The target is a GxxExxY protein from Oxalobacteraceae. The site bound in the models consists of one face of a helix near its N-terminus, together with neighbouring strands and a loop near its C-terminus.

Target sequence: MHNAVWYQLECLQIQRAVGNVYQKLGRNLAEADYQQELSAEFTKLGIPYSNFQPSVSVGKQAHKLTHSLPHFICHGVIAVKIKVLPTTQHEHVARVSNFLKTSKSRLAILANFGTQPNATIELITR

Starting nanobody (VHH) sequence: QVQLVESGGGLVQAGGSLRLSCAASGSIFSNYGVGWYRQAPGKQRELVAAIMNGLPPGYADSVKGRFTLSRDNAKNTVYLQMNSLKPEDTAVYYCNVLFSDSYWGQGTQVTVSS

The two are predicted to dock like this:
Amino acid sequence: MHNAVWYQLECLQIQRAVGNVYQKLGRNLAEADYQQELSAEFTKLGIPYSNFQPSVSVGKQAHKLTHSLPHFICHGVIAVKIKVLPTTQHEHVARVSNFLKTSKSRLAILANFGTQPNATIELITR
Amino acid sequence: QVQLVESGGGLVQAGGSLRLSCAASGSIFSNYGVGWYRQAPGKQRELVAAIMNGLPPGYADSVKGRFTLSRDNAKNTVYLQMNSLKPEDTAVYYCNVLFSDSYWGQGTQVTVSS
Repeated sequence: MHNAVWYQLECLQIQRAVGNVYQKLGRNLAEADYQQELSAEFTKLGIPYSNFQPSVSVGKQAHKLTHSLPHFICHGVIAVKIKVLPTTQHEHVARVSNFLKTSKSRLAILANFGTQPNATIELITR
Repeated sequence: QVQLVESGGGLVQAGGSLRLSCAASGSIFSNYGVGWYRQAPGKQRELVAAIMNGLPPGYADSVKGRFTLSRDNAKNTVYLQMNSLKPEDTAVYYCNVLFSDSYWGQGTQVTVSS
């Protein structure tokens, strides 16, 4: 069993952070609100993370590229993507899976803050 | 609202085994990671085992090789097989899937005598 290789305890810690943010803010706010609060929660829980930023910004095309990218990389290897939708859809899972194929990340957490009674969590692996 | 019920605790001699169960109302285990936590008197709750859908189970160093976590989604139940128990494993054991610290069940007491 390779606990550290799969980062299961770290993933659960991220799930807790998502849950704490949902408890504080509720559902159906802007993605930016959740991103800001989740970064604060990561800091509070001692979760190392980096914000993902595009290297080039050209109008609406840069905006579309940002929508495809994760919002955070936690522990250098776990991508975290925020959505605010009534349900998590297959096309969002597929986009995250494609990101993993071209990155050093082996794991992604898709956190949807548009659902009840809690945010939904989907773990995506390559 | 999901309810989690821990069971399977008891008194056991050092070196013995117990199997804990965590049953949930609803299908939460297929969509969320589940952690087993324990709390000894006067100590903080600690995460000892975690299972995430799509990954093998993970364990804290203090229980690796002795505890085995498994999940039965059809029964909506998670199990913790605890082998080679030591007196320091004595604690109330809780399972938790909730995203916040707002609710913990009563847990199940495990007492390991020397």

Residues are numbered sequentially along each chain, not by an antibody scheme. All structures and outcomes described here are computed rather than measured.

At the start, binder L47, A50 and M52 cover a hydrophobic patch formed by target L9, C11 and L12, while binder D101 forms a salt bridge with target R16. Each trial mutates the parent sequence, the best design so far, and is compared with it.

Trial 1, N31R/G35L in CDR1, comes out far behind in the prediction. The original residues only graze target I121 and L12, and the variant has no reliable pose. The added bulk may not fit, although neither mutation can be singled out.

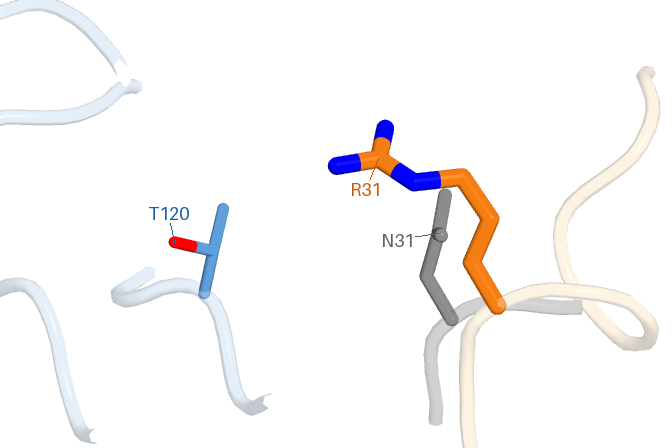
N31R overlaid on the parent pose near target T120, with the old side chain gray, the new one orange and the target blue. Only one of the repeated predictions is pictured each time, with dashes for its possible hydrogen bonds; only those that persist from model to model count as bonds in the text.

In trial 2, F99E makes the modelled interaction much weaker. In CDR3, F99 rests against target G19 on the helix, and with glutamate no dependable complex emerges. The aromatic contact seems to matter in this sequence.

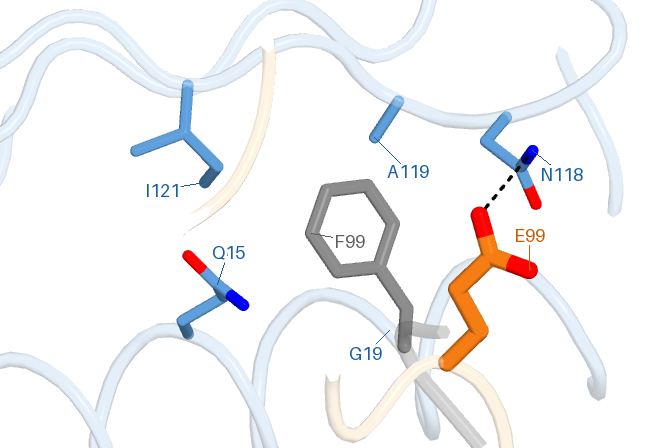
F99E beside target Q15, G19 and N118.

Trial 3, M52A, is predicted to be strongly deleterious. The CDR2 methionine lies against target C11 and L12. The variant cannot be placed with confidence, perhaps because alanine gives up this packing and offers nothing in exchange.

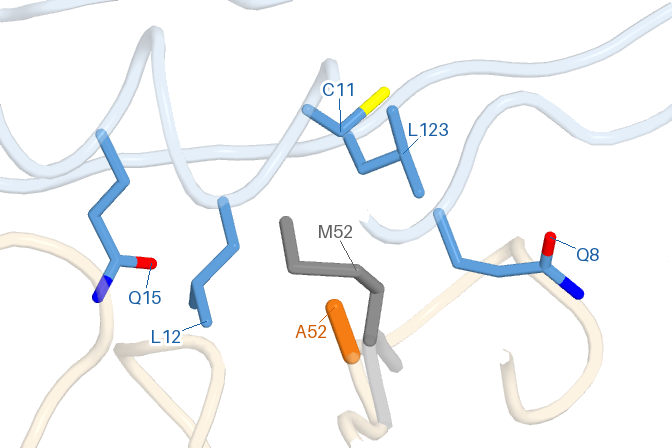
M52A overlaid on the parent pose near target C11, L12 and Q15.

With G58N, trial 4 falls far behind in the prediction. This CDR2 glycine only brushes target Q8 and L9, yet replacing it leaves the pose uncertain. The position may need glycine's small size or backbone freedom.

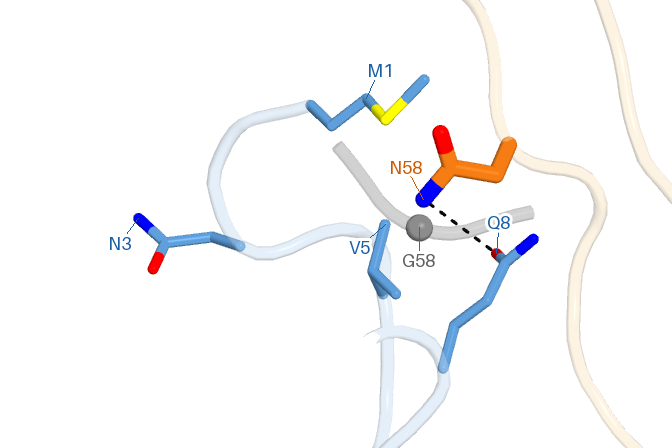
G58N near target V5 and Q8.

Trial 5 combines Y32L/L55D/G58N, and the modelled interaction weakens sharply. In the parent sequence, Y32 hydrogen-bonds to the backbone of target A119, and L55 nestles against target W6, Q8 and L123. Leucine lacks the hydroxyl and aspartate brings charge to a largely nonpolar surface, though G58N alone already unsettles the pose.

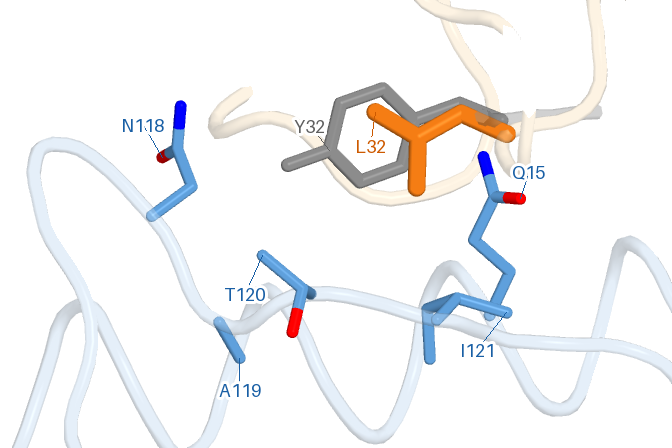
Y32L overlaid on the parent pose near target A119 and I121.

N53I/F99N/D101E, in trial 6, is predicted to be highly deleterious. Binder N53 hardly reaches target L123, but the other mutations alter the packing on target G19 and the salt bridge to R16. Without a credible pose, their effects cannot be separated.

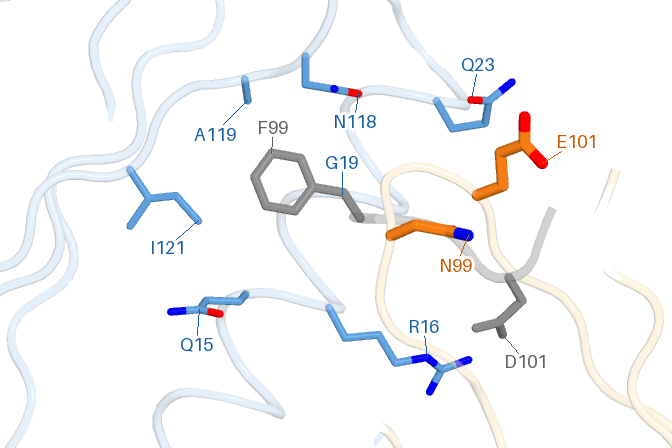
F99N/D101E near target R16, G19 and N118.

Trial 7, L55I/G58V, comes out far behind in the prediction, with no settled pose. Both new side chains branch next to the backbone, which may spoil the fit of binder position 55 against target W6 and L123 and crowd the glycine site.

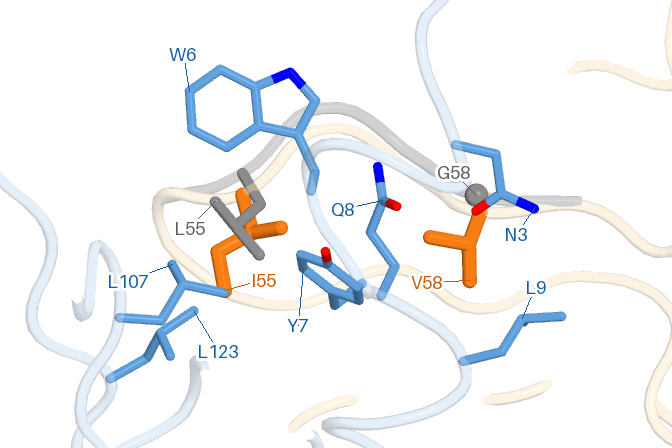
L55I/G58V overlaid on the parent pose near target W6, Q8 and L123.

In trial 8, Y32R/G35V/Y59F greatly weakens the modelled interaction, leaving no trustworthy pose. Of the three original residues, only Y32 makes substantial contact, with target A119 and I121. Its loss is a plausible cause, but so is enlarging binder G35.

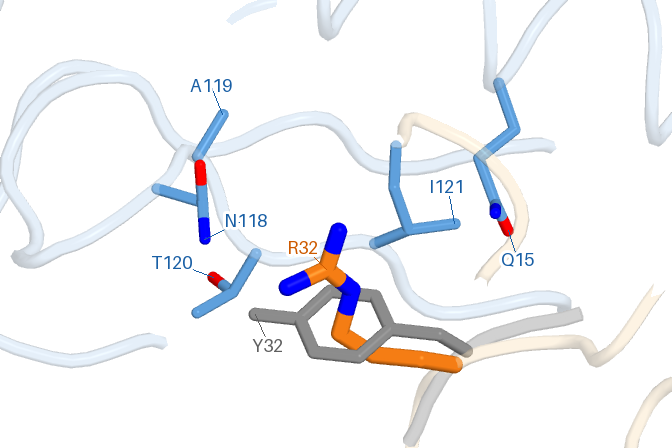
Y32R overlaid on the parent pose near target A119 and I121.

Trial 9, V34Y, is predicted to be neutral, and the parent sequence stays. Either side chain scarcely meets target L12. Binder Y32 gains contact with target Q15, without a clear benefit.

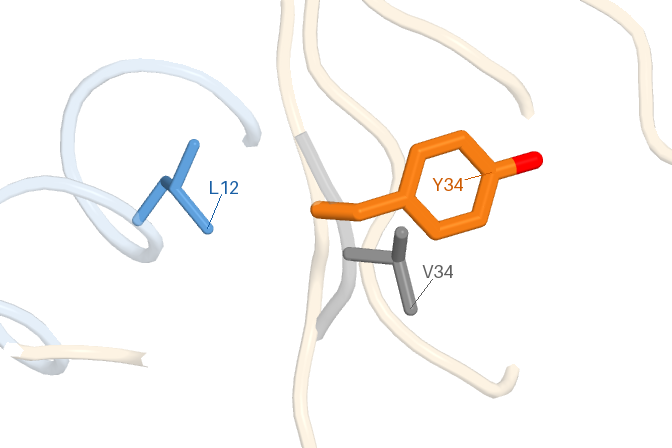
V34Y beside target L12.

V34Y/M52S/P57T puts trial 10 far behind in the prediction, and the complex is poorly defined. Since V34Y alone is tolerated, suspicion falls on CDR2, which loses the methionine covering target C11 and L12 and the proline whose backbone hydrogen-bonds to target Q8.

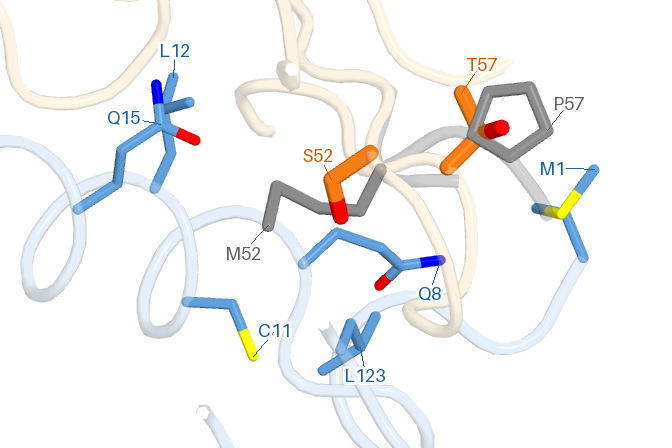
M52S/P57T overlaid on the parent pose near target Q8, C11 and L12.

In trial 11, V34R/Y59F makes the modelled interaction stronger, and the variant becomes the parent sequence. The two positions only skim target L12 and L9, both before and after. Binder Y32 gains packing against target Q15, but it also does so in neutral trial 9, so the contacts do not explain the gain.

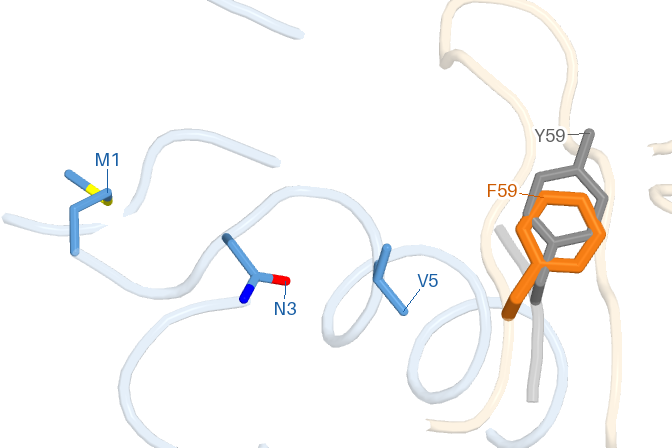
Y59F near target M1, N3 and V5.

Trial 12, P57I, is predicted to be strongly deleterious and gives no reliable pose. The hydrogen bond from binder P57 to target Q8 uses the backbone, so the proline ring may serve to hold CDR2 in the shape that presents it.

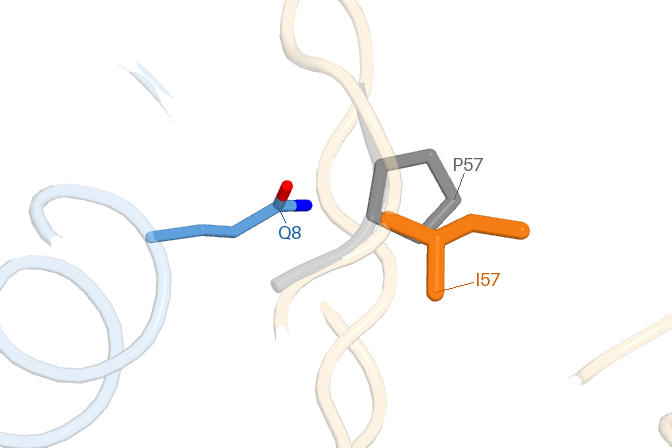
P57I beside target Q8.

With L98A, trial 13 comes out ahead in the prediction, and the mutation is carried forward. The leucine has no consistent target contact, whereas alanine fits against target L12 and Q15 and forms a backbone-to-backbone hydrogen bond with R16. Binder M52 also reaches target L123. The smaller side chain probably lets CDR3 settle closer to the helix.

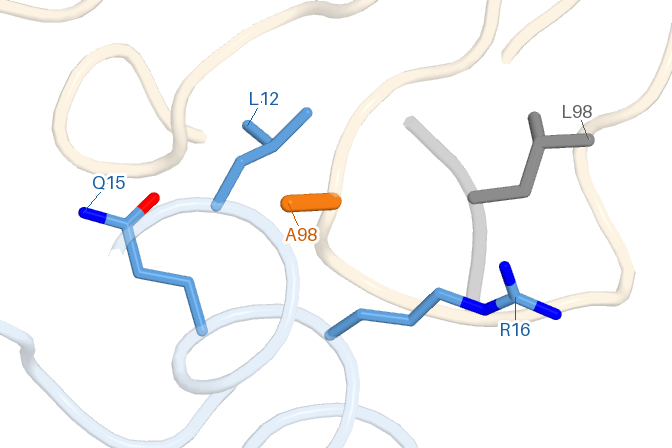
L98A near target L12, Q15 and R16, with the previous binder overlaid on the new pose.

Trial 14, G33P/F99L, makes the modelled interaction much weaker. Proline, which lacks an amide hydrogen, loses the glycine's backbone hydrogen bond to target Q15. Leucine keeps the contact that F99 now has with target N118, but not the one with G19. Binder Y32 also loses its bond to target A119, and binder F29 leaves N118, suggesting a wider disturbance of CDR1.

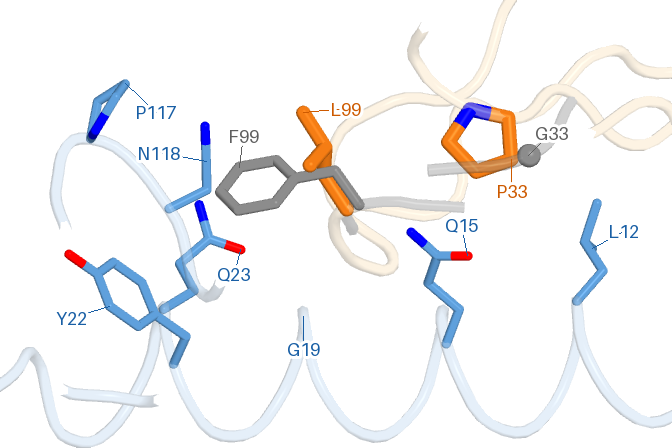
G33P/F99L near target Q15, G19 and N118.

The reversion F59Y in trial 15 is predicted to be neutral, so F59 is kept. Both rings make only marginal contact with target L9, and the hydroxyl appears to matter little.

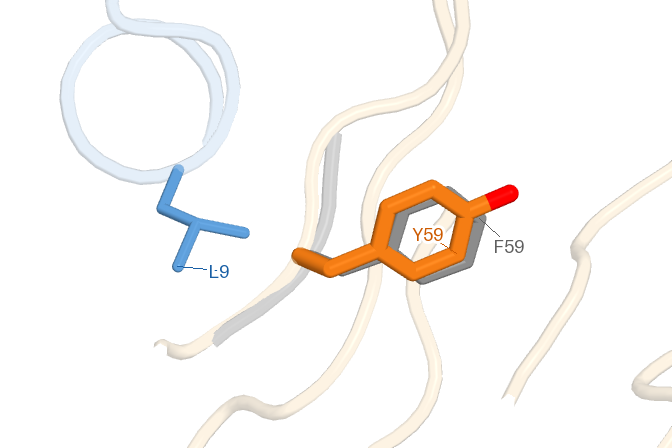
F59Y beside target L9.

Trial 16, A50F/L55M/A98S, lands far behind in the prediction, without a dependable pose. Both binder alanines sit against the target helix at L12, where a phenyl ring may clash and a hydroxyl may lack a partner. Replacing binder L55 could also disturb packing on target W6 and L123.

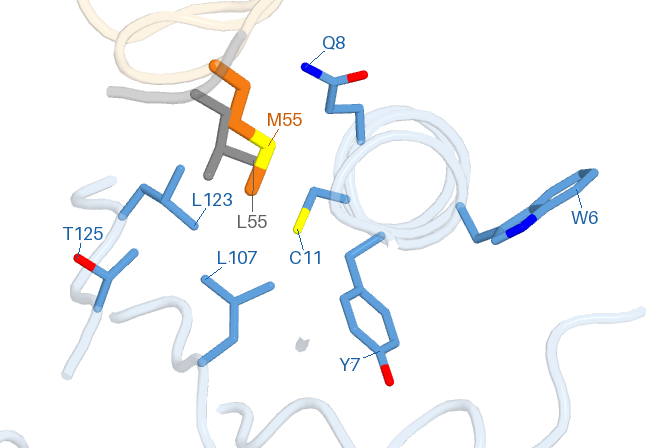
L55M near target W6, Q8 and L123.

In trial 17, G54K/A98L/F99I weakens the modelled interaction. Binder L98 touches target L12 and R16 but lacks alanine's backbone hydrogen bond, and I99 loses target G19. New hydrogen bonds, from binder K54 to the target L123 backbone and from binder N31 to target E122, apparently do not compensate.

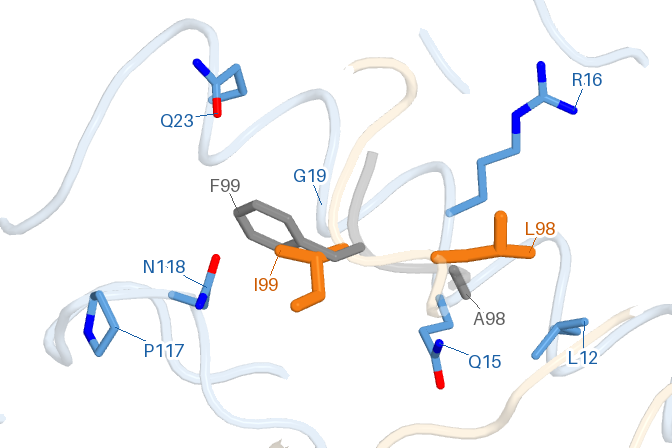
A98L/F99I near target L12, R16, G19 and N118.

G33E, in trial 18, is predicted to be highly deleterious. The backbone hydrogen bond to target Q15 disappears, as does packing by binder Y32 on Q15 and by binder M52 on target L123, although binder S102 gains a bond to target Q23. Together with trial 14, this suggests that position 33 has little room for a side chain.

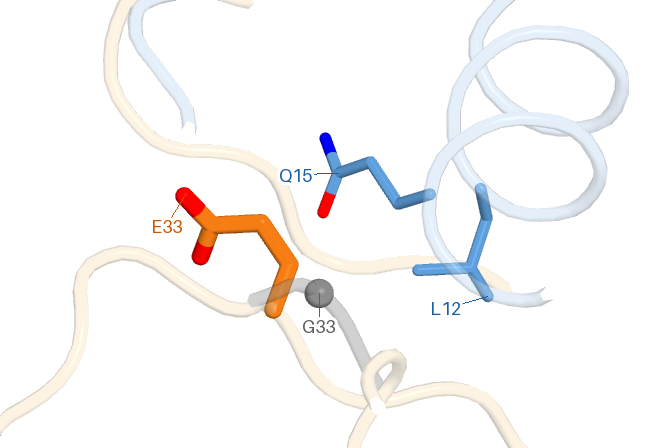
G33E beside target L12 and Q15.

Trial 19, R34V/M52S/F99E, comes out ahead in the prediction and is adopted. Binder S52 trades methionine's broad packing for a hydrogen bond to target Q15, while E99 gives up target G19 and hydrogen-bonds to N118. Position 34 remains peripheral. Binder Y32 now covers target G19 and binder L55 reaches target C11, though it leaves W6. Such repacking, perhaps helped by binder A98, may explain why mutations that fare poorly in trials 2 and 10 are accommodated here, but no single one can be credited.

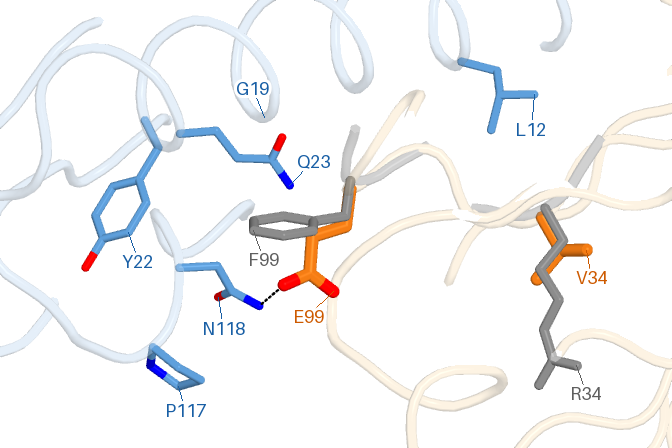
R34V/F99E near target L12, G19 and N118.

This variant is the best overall. It differs from the start by M52S/Y59F/L98A/F99E and is far ahead of it in the prediction.

Final sequence: QVQLVESGGGLVQAGGSLRLSCAASGSIFSNYGVGWYRQAPGKQRELVAAISNGLPPGFADSVKGRFTLSRDNAKNTVYLQMNSLKPEDTAVYYCNVAESDSYWGQGTQVTVSS

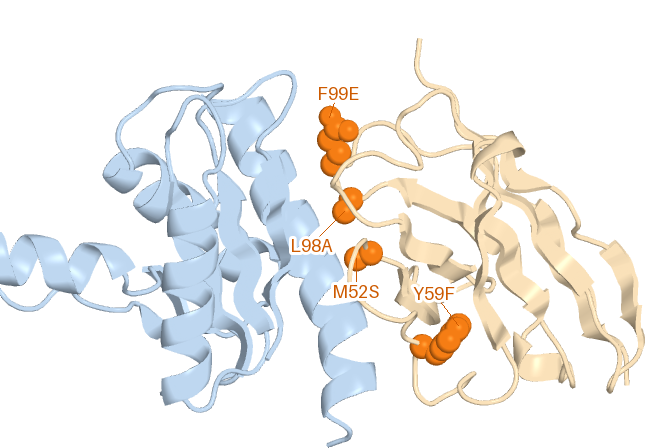
The final complex, with the target pale blue, the binder pale orange and side chains that differ from the start as orange spheres.

The predictions favor a binder that lies close along the target helix. Binder L47 and A50 cover target L9 and L12, a small alanine at 98 fits against L12 and Q15, and leucine at 55 bridges target C11 to L107 and L123 on the strands. Tyrosine at binder position 32 spans the helix and the loop at target A119.

Around this core, the models favor partners for the target's polar side chains. Target Q8 bonds to the backbone of binder P56 and P57, and target Q15 to binder G33 and S52. Target R16 is held by binder Y37, N96 and the CDR3 backbone, and target N118 by binder N31 and E99.

Binder positions 34 and 59 tolerate some variation. The predictions argue against replacing G33, P57 or G58 and against leucine at 98, and every combination that alters Y32, G35, A50 or L55 also falls behind. Serine at 52 and glutamate at 99 are favored only in the combination where they make hydrogen bonds and other binder residues take over part of their predecessors' packing.